# Fitting a nanobody to a response regulator

This site on a Sphaerotilaceae response regulator poses a mixed chemical problem. It combines an extended N-terminal segment, nonpolar side chains beside charged ones, and a proline-rich tail. A binder has to cover the greasy surfaces while giving buried polar groups a partner.

Target sequence: MNTTDAALPVLVVGADRATAELLREWLADSGCAVEEDPSRGSGPGRYALIVVDVPYPRQGKTEPLQRMAHEYPGTPVIALSPTFHPSVEPSGEAARALGVHAVLPKPLHRGTLVAAAHRLLQLPPPPP

Starting nanobody: DVQLVESGGGLVQPGGSLRLSCAYSGSISGIHFMDWYRQAPGKERELVAGIRIAGIGYADSTNYADSVKGRFTISRDSAKNTVYLQMNSLKPEDTAVYYCNALKGLIGRALEYWGQGTQVTVSS

Backbone model:
């Protein structure tokens, strides 16, 4: 009756155009809509998931992560960085040290990104 | 599917209180957000307060529009499948139709559900 098609809102912060377009494409197949600027979005300014691209997280350049935790408390965060080891455990020690829910190395792979997003969004695993 | 039924609206004096309820039922697994929106005459519908429903091992989180922080409190009683909006220190500017909203995630899509709304009028 009062049911409409929608998407899960995802915020992407700090990504370059290529990365943001990959995230938009890959997450659209999971039922997500990506916003990059909450001040220019048309939605309610709240997100099911946040993805933050952080170039040097261990060198104290984590202000975007702290800002997201402050502005969106309780919202799951994935941190992306080229400085994460390719074999880093997404929800392991590095994620805990940064205060985020997952970390993923760049360059990104579709399978690892979508799996992490589905887990944090409590969606079923994507089909093989 | 998901059914949402609001109650608790009415006429109240400035400074007064009301508690709105939203009962949700049906296929409620996978609901990510339960929100209260409001729409005053001639204005856009706006988010008032919301609950992000967390998975196992995580706590639910709440958020509020700046205009209601400190005065309104959203809460959820999962045993009763009900979300509440406690509205204190009500002002004439809070006059609006209040809507319950749910956003449910599915594989490859999401669905948004709306209640019929309940009128809140703050007037002397």
């Amino acid at each position: 009756m009062n049911t409409t098609d929608a998407a899960l809102p995802v915020l992407v912060v700090g990504a370059d155009r290529a990365t943001a377009e990959l995230l938009r494409e890959w997450l659209a197949d999971s039922g997500c809509a990506v916003e990059e600027d909450p001040s220019r979005g048309s939605g309610p300014g709240r997100y099911a998931l946040i993805v933050v691209d952080v170039p040097y997280p261990r060198q104290g350049k984590t202000e975007p992560l702290q800002r997201m935790a402050h502005e969106y408390p309780g919202t799951p965060v994935i941190a992306l960085s080229p400085t994460f080891h390719p074999s880093v455990e997404p929800s392991g020690e590095a994620a805990r040290a940064l205060g985020v829910h997952a970390v993923l190395p760049k360059p990104l792979h579709r399978g690892t990104l979508v799996a992490a997003a589905h887990r944090l969004l409590q969606l079923p695993p994507p089909p093989p | 599917d998901v059914q949402l039924v609001e109650s608790g609206g009415g006429l109240v004096q400035p400074g007064g209180s009301l508690r709105l309820s939203c009962a949700y039922s049906g296929s409620i697994s996978g609901i990510h957000f339960m929100d209260w929106y409001r729409q005053a005459p001639g204005k856009e519908r706006e988010l008032v307060a919301g609950i992000r429903i967390a998975g196992i091992g995580y706590a639910d989180s709440t958020n509020y529009a700046d205009s209601v922080k400190g005065r309104f409190t959203i809460s959820r009683d999962s045993a009763k499948n009900t979300v509440y909006l406690q509205m204190n220190s009500l002002k004439p500017e809070d006059t609006a139709v209040y809507y319950c909203n749910a956003l449910k995630g599915l594989i490859g899509r999401a669905l948004e559900y709306w209640g019929q709304g309940t009128q809140v009028t703050v007037s002397s």

All structures and binding effects here are computed predictions, not measurements. Numbering runs sequentially along each chain, and residues belong to the nanobody unless marked as the target's. Each candidate is compared with the parent sequence, the best design so far.

## 1. I51E and R109E

I51 in CDR2 grazes target R46, and R109 in CDR3 forms a salt bridge with target D5. What if both become glutamate?

Result: Predicted affinity is far lower, with no reliable pose. E109 may repel target D5, though I51E could also contribute.

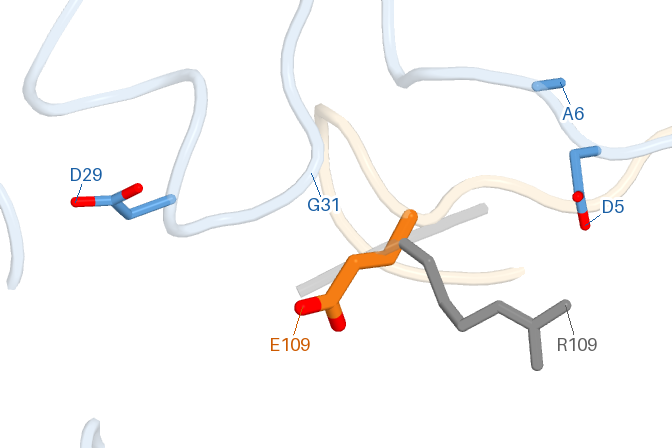
R109E is overlaid on the parent pose near target D5, with the old side chain gray, the new orange and target residues blue. Dashes in these pictures mark polar contacts in a single prediction; a bond that most other predictions lack is treated as absent in the text.

## 2. R109K and L111P

In CDR3, R109 pairs with target D5 and L111 rests on target T3. Can lysine and proline take over?

Result: Computed binding goes down sharply, and the placement is uncertain. Lysine keeps the charge, so suspicion falls on proline, which may distort the backbone running along the target's N-terminal segment.

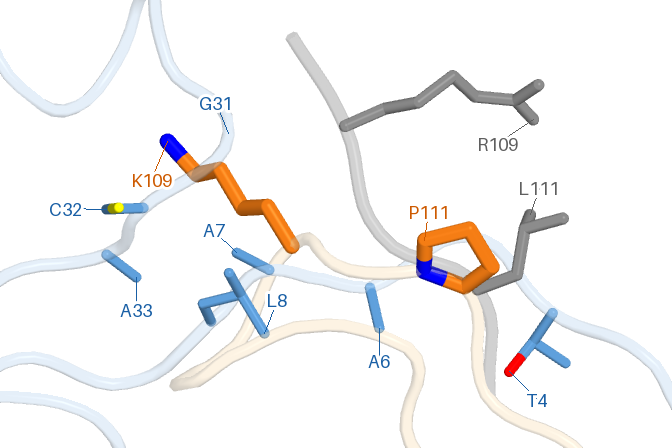
R109K and L111P are overlaid on the parent pose near target T4 and A6.

## 3. H32G and D35W

In CDR1, H32 touches target L8 and L121, hydrogen bonding to the latter's backbone, while D35 pairs with target R46. How do glycine and tryptophan fare?

Result: The pair is predicted to impair binding severely. No convincing complex emerges, plausibly because glycine removes packing and tryptophan cannot form the salt bridge.

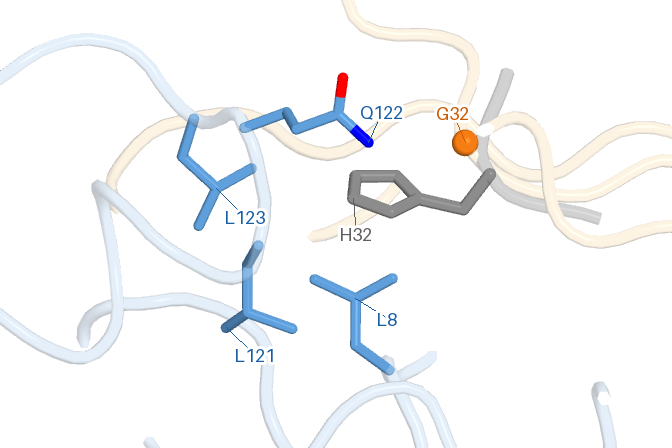
H32G appears beside target L8 and L121.

## 4. H32F, R52F and A54G

H32 contacts target L8 and L121. In CDR2, R52 lies against target P76 and A54 skims target Q122. What do two phenylalanines and a glycine do?

Result: Predicted affinity is much lower, without a dependable pose. Phenylalanine cannot reproduce histidine's hydrogen bond, one possible cause among several.

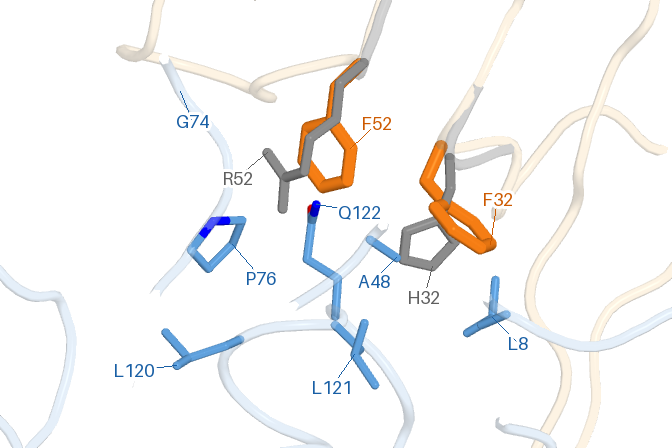
R52F and H32F are overlaid on the parent pose near target P76, L8 and L121.

## 5. G50Q, Y58N and L103V

In CDR2, G50 brushes target R46 and Y58 meets target H101, while L103 in CDR3 touches target L8. What if the first grows and the others shrink?

Result: Computed binding goes down steeply, leaving the pose unresolved. Glutamine may crowd target R46 while the shorter side chains give up packing.

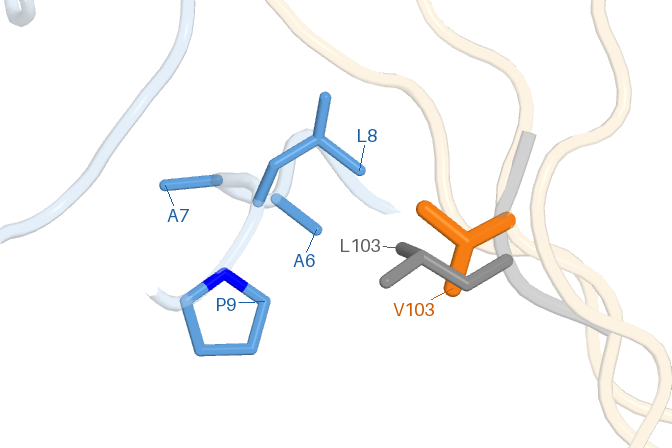
L103V is shown with target A6 through P9.

## 6. R52K, G55S and I107F

R52 rests on target P76, G55 in CDR2 grazes target Q122, and I107 in CDR3 contacts target P124. How do lysine, serine and phenylalanine compare?

Result: Predicted affinity is higher, and all three edits carry forward. K52 meets target A48 and T75, while S55 only brushes target L120 and Q122. F107 lies against target H118, P126 and P127. Aromatic rings pack well against proline and histidine, which may explain the gain, although no edit is isolated.

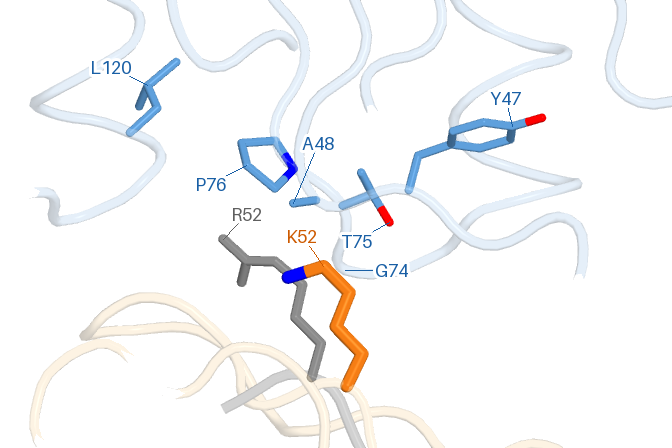
R52K appears with target A48, T75 and P76.

## 7. K104R and E112S

In CDR3, K104 has no lasting target contact, and E112 bonds backbone to backbone with target T4. Do their side chains matter?

Result: The edits are predicted to improve binding, and both join the parent sequence. R104 still has no steady partner, S112 keeps the backbone bond, and Y58 loses contact with target H101. These contacts do not explain the gain.

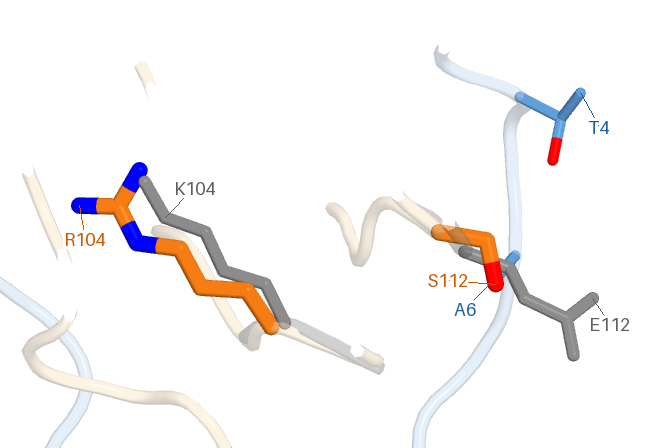
E112S and K104R are shown with target T4 and A6.

## 8. D35E and A110M

D35 pairs with target R46. A110 in CDR3 shares a backbone hydrogen bond with target A6 and nestles against target A7 and L8. What happens when both lengthen?

Result: Computed binding goes far down, with no trustworthy pose. Methionine may crowd the paired backbones, and glutamate may misalign the salt bridge.

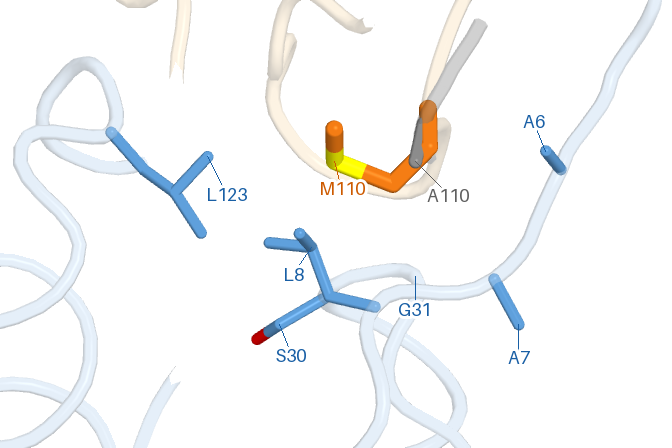
A110M appears beside target A6, A7 and L8.

## 9. F33D and K52Q

F33 in CDR1 sits against target P9, R46, Y47 and A48, and K52 also touches target A48. Can aspartate and glutamine serve here?

Result: Predicted affinity is far lower, and the complex is poorly defined. Replacing a broad ring with a small charged group probably sacrifices nonpolar packing, though K52Q may share the blame.

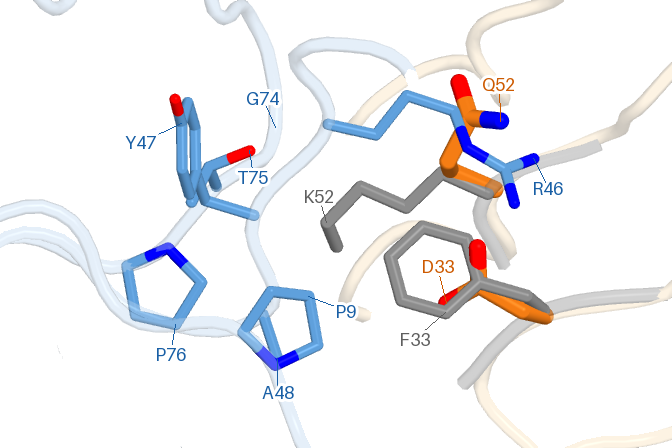
F33D and K52Q are overlaid on the parent pose near target P9, R46 and A48.

## 10. D35E and Y58T

D35 bridges to target R46, and Y58 now rests on target G74. What follows from glutamate and threonine?

Result: Computed binding goes down. T58 still touches target G74, but E35 has no steady contact and framework N63 loses its hydrogen bond to target R46. H32 also loses packing, while K52 gains contacts. The salt bridge seems to depend on length as well as charge.

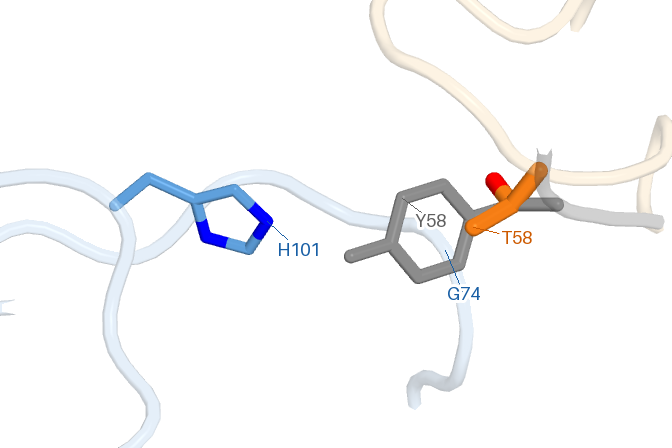
Y58T is shown with target G74 and H101.

## 11. Y58W and L106F

Y58 contacts target G74, while L106 in CDR3 skims target S30, L123 and P124. What do larger aromatic side chains bring?

Result: Predicted affinity is about the same, so the parent sequence stays. W58 adds target H101, and F106 reaches target P126 and P127. F107 gains a backbone bond to target P124 but leaves target P126, and L111 leaves target T3. Gains and losses may cancel.

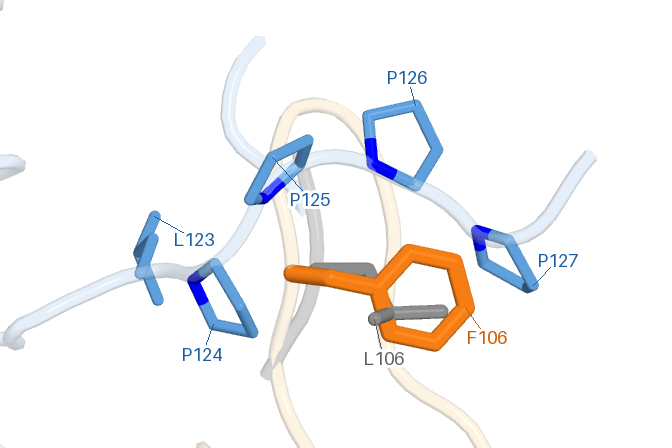
L106F appears alongside target L123 through P127.

## 12. A110V, L111G and Y113E

A110 lies along target A6 to L8, while L111 and Y113 in CDR3 touch target T3. How does this stretch take valine, glycine and glutamate?

Result: This candidate is predicted to impair binding greatly. V110 still packs, but positions 110 and 112 lose their backbone bonds, and G111 and E113 make only glancing contact. Branched valine and flexible glycine may upset the backbone pairing.

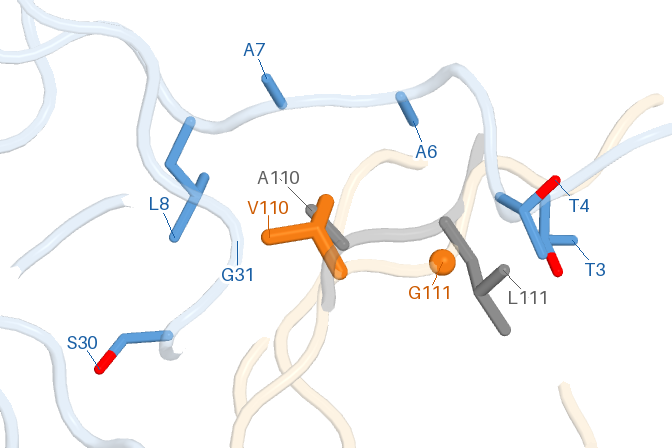
A110V and L111G are shown with target T3, T4, A6 and L8.

## 13. L103F and S112A

L103 touches target L8, and the S112 backbone bonds to target T4. What changes with phenylalanine and alanine?

Result: Predicted affinity is much lower. F103 spreads across target A6 to P9 and A112 keeps the backbone bond, but F33 loses target P9 and Y58 loses target G74. Despite new contacts elsewhere, the larger ring may push its neighbors out of place.

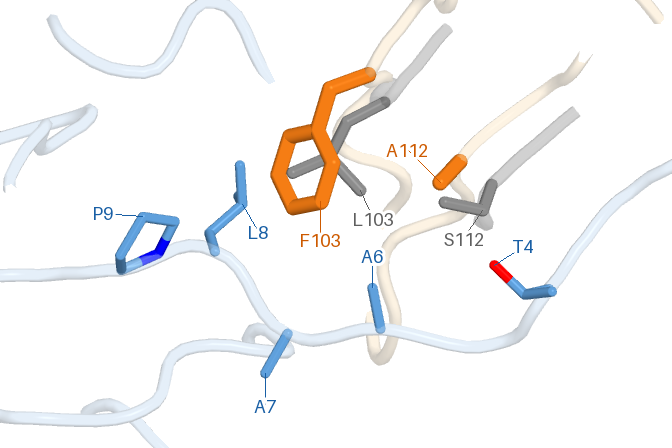
L103F and S112A appear with target T4, L8 and P9.

## 14. S55N and R104K

S55 now grazes target G74, and R104 has no steady partner. What do asparagine and a return to lysine do?

Result: Computed binding goes up, and both edits are kept. N55 hydrogen bonds to target Q122, K104 remains without steady contact, and L111 slips off target T3. The amide's longer reach is a plausible source of the gain, though it is not tested alone.

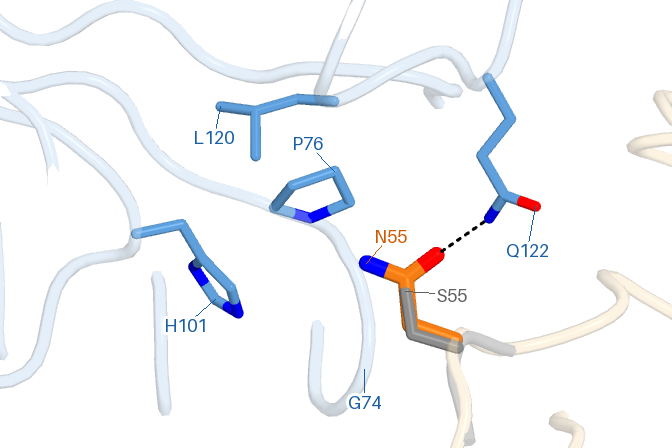
S55N is shown with target G74 and Q122.

## 15. D35W and G108L

D35 pairs with target R46, and G108 in CDR3 lightly touches target D29 to G31. How does added bulk fare?

Result: Predicted affinity is far lower, with no credible pose. Tryptophan removes the charge partner of target R46, and leucine may not fit where glycine does.

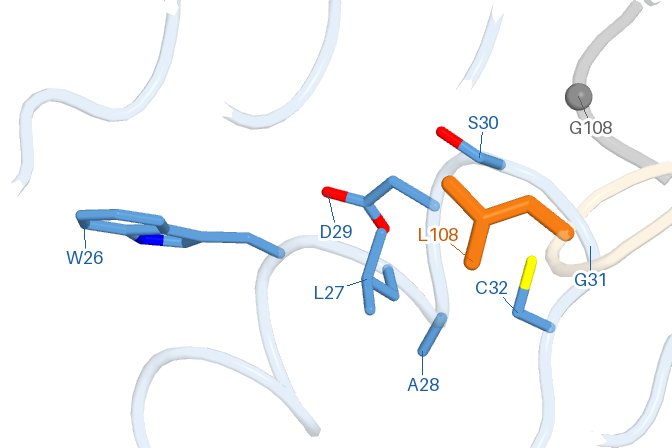
G108L is overlaid on the parent pose near target D29, S30 and G31.

## 16. R109N, L111R and Y113S

R109 now only brushes target S30 and G31, L111 skims target T4 to A6, and Y113 rests on target T3. What do these polar replacements offer?

Result: They are predicted to impair binding heavily. N109 hydrogen bonds to target D5, R111 forms a salt bridge with it, and S113 bonds to target T3, while framework W114 loses its bond to target T4. The new polar contacts may not repay the cost of shedding water and losing tyrosine's packing.

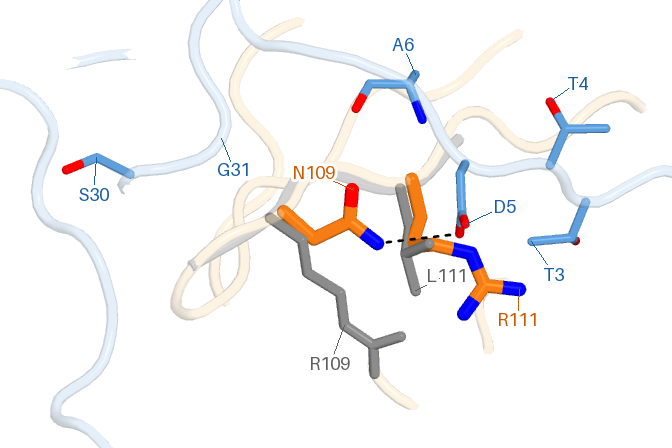
L111R and R109N appear with target T3, T4 and D5.

## 17. G50D and A110Y

G50 lies just within reach of target R46, and A110 sits against target A6 to L8. What do aspartate and tyrosine do here?

Result: Computed binding goes down sharply, and no pose is reliable. An acid near arginine could be attractive, but either position may lack room.

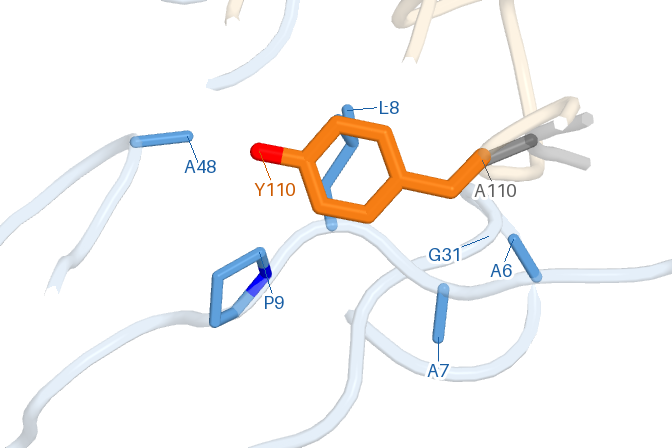
A110Y is overlaid on the parent pose near target A6, A7 and L8.

## 18. L106I and A110Y

L106 grazes target S30, L123 and P124, while A110 contacts target A6 to L8. How does tyrosine fare alongside isoleucine?

Result: Predicted affinity is much lower. I106 only skims target P124. Y110 keeps the backbone bond and reaches target G31 and L123, but L103 loses target L8 and F33 loses target Y47. The ring probably disturbs the surrounding fit.

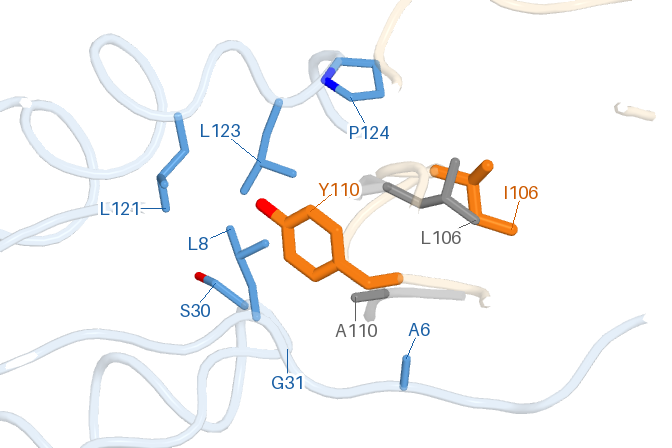
A110Y and L106I are shown with target A6, L8, G31, L123 and P124.

## What the predictions favor

Candidate 14 is the best design, with far higher predicted affinity than the start and a confidently modeled interface. Its net edits are R52K, G55N, I107F and E112S.

Final sequence: DVQLVESGGGLVQPGGSLRLSCAYSGSISGIHFMDWYRQAPGKERELVAGIKIANIGYADSTNYADSVKGRFTISRDSAKNTVYLQMNSLKPEDTAVYYCNALKGLFGRALSYWGQGTQVTVSS

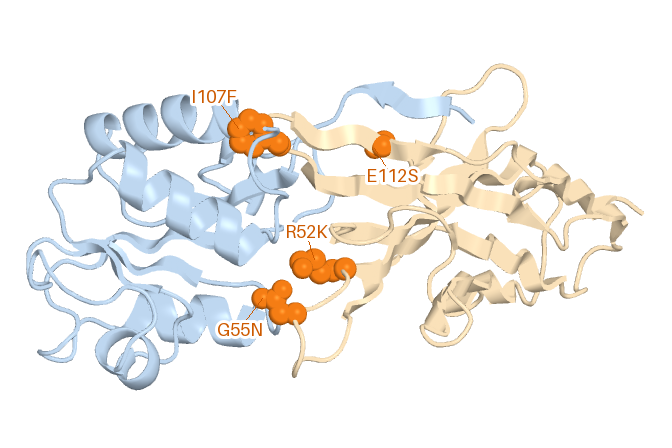
The final complex shows the target in pale blue and the binder in pale orange, with side chains that differ from the start as orange spheres.

The predictions favor a CDR3 and adjoining framework that pair backbone to backbone with the target's N-terminal segment: A110 with target A6, S112 with target T4, and W114 with target N2. Y113 adds aromatic packing against target T3. Target R46 is best served by the short acid D35, the amide of N63 and the ring of F33. Nearby, H32 and the medium-sized L103 cover target L8.

The predicted gains accompany an aromatic residue at 107 against the target's proline-rich tail and an amide at 55 facing target Q122, along with lysine at 52 and serine at 112. Because edits come in groups, these individual preferences remain inferences.

The models argue against enlarging A110 or G50, lengthening D35, resizing L103, charging position 33, or placing proline or glycine at 111. They favor new contacts that leave the central packing and backbone pairing intact.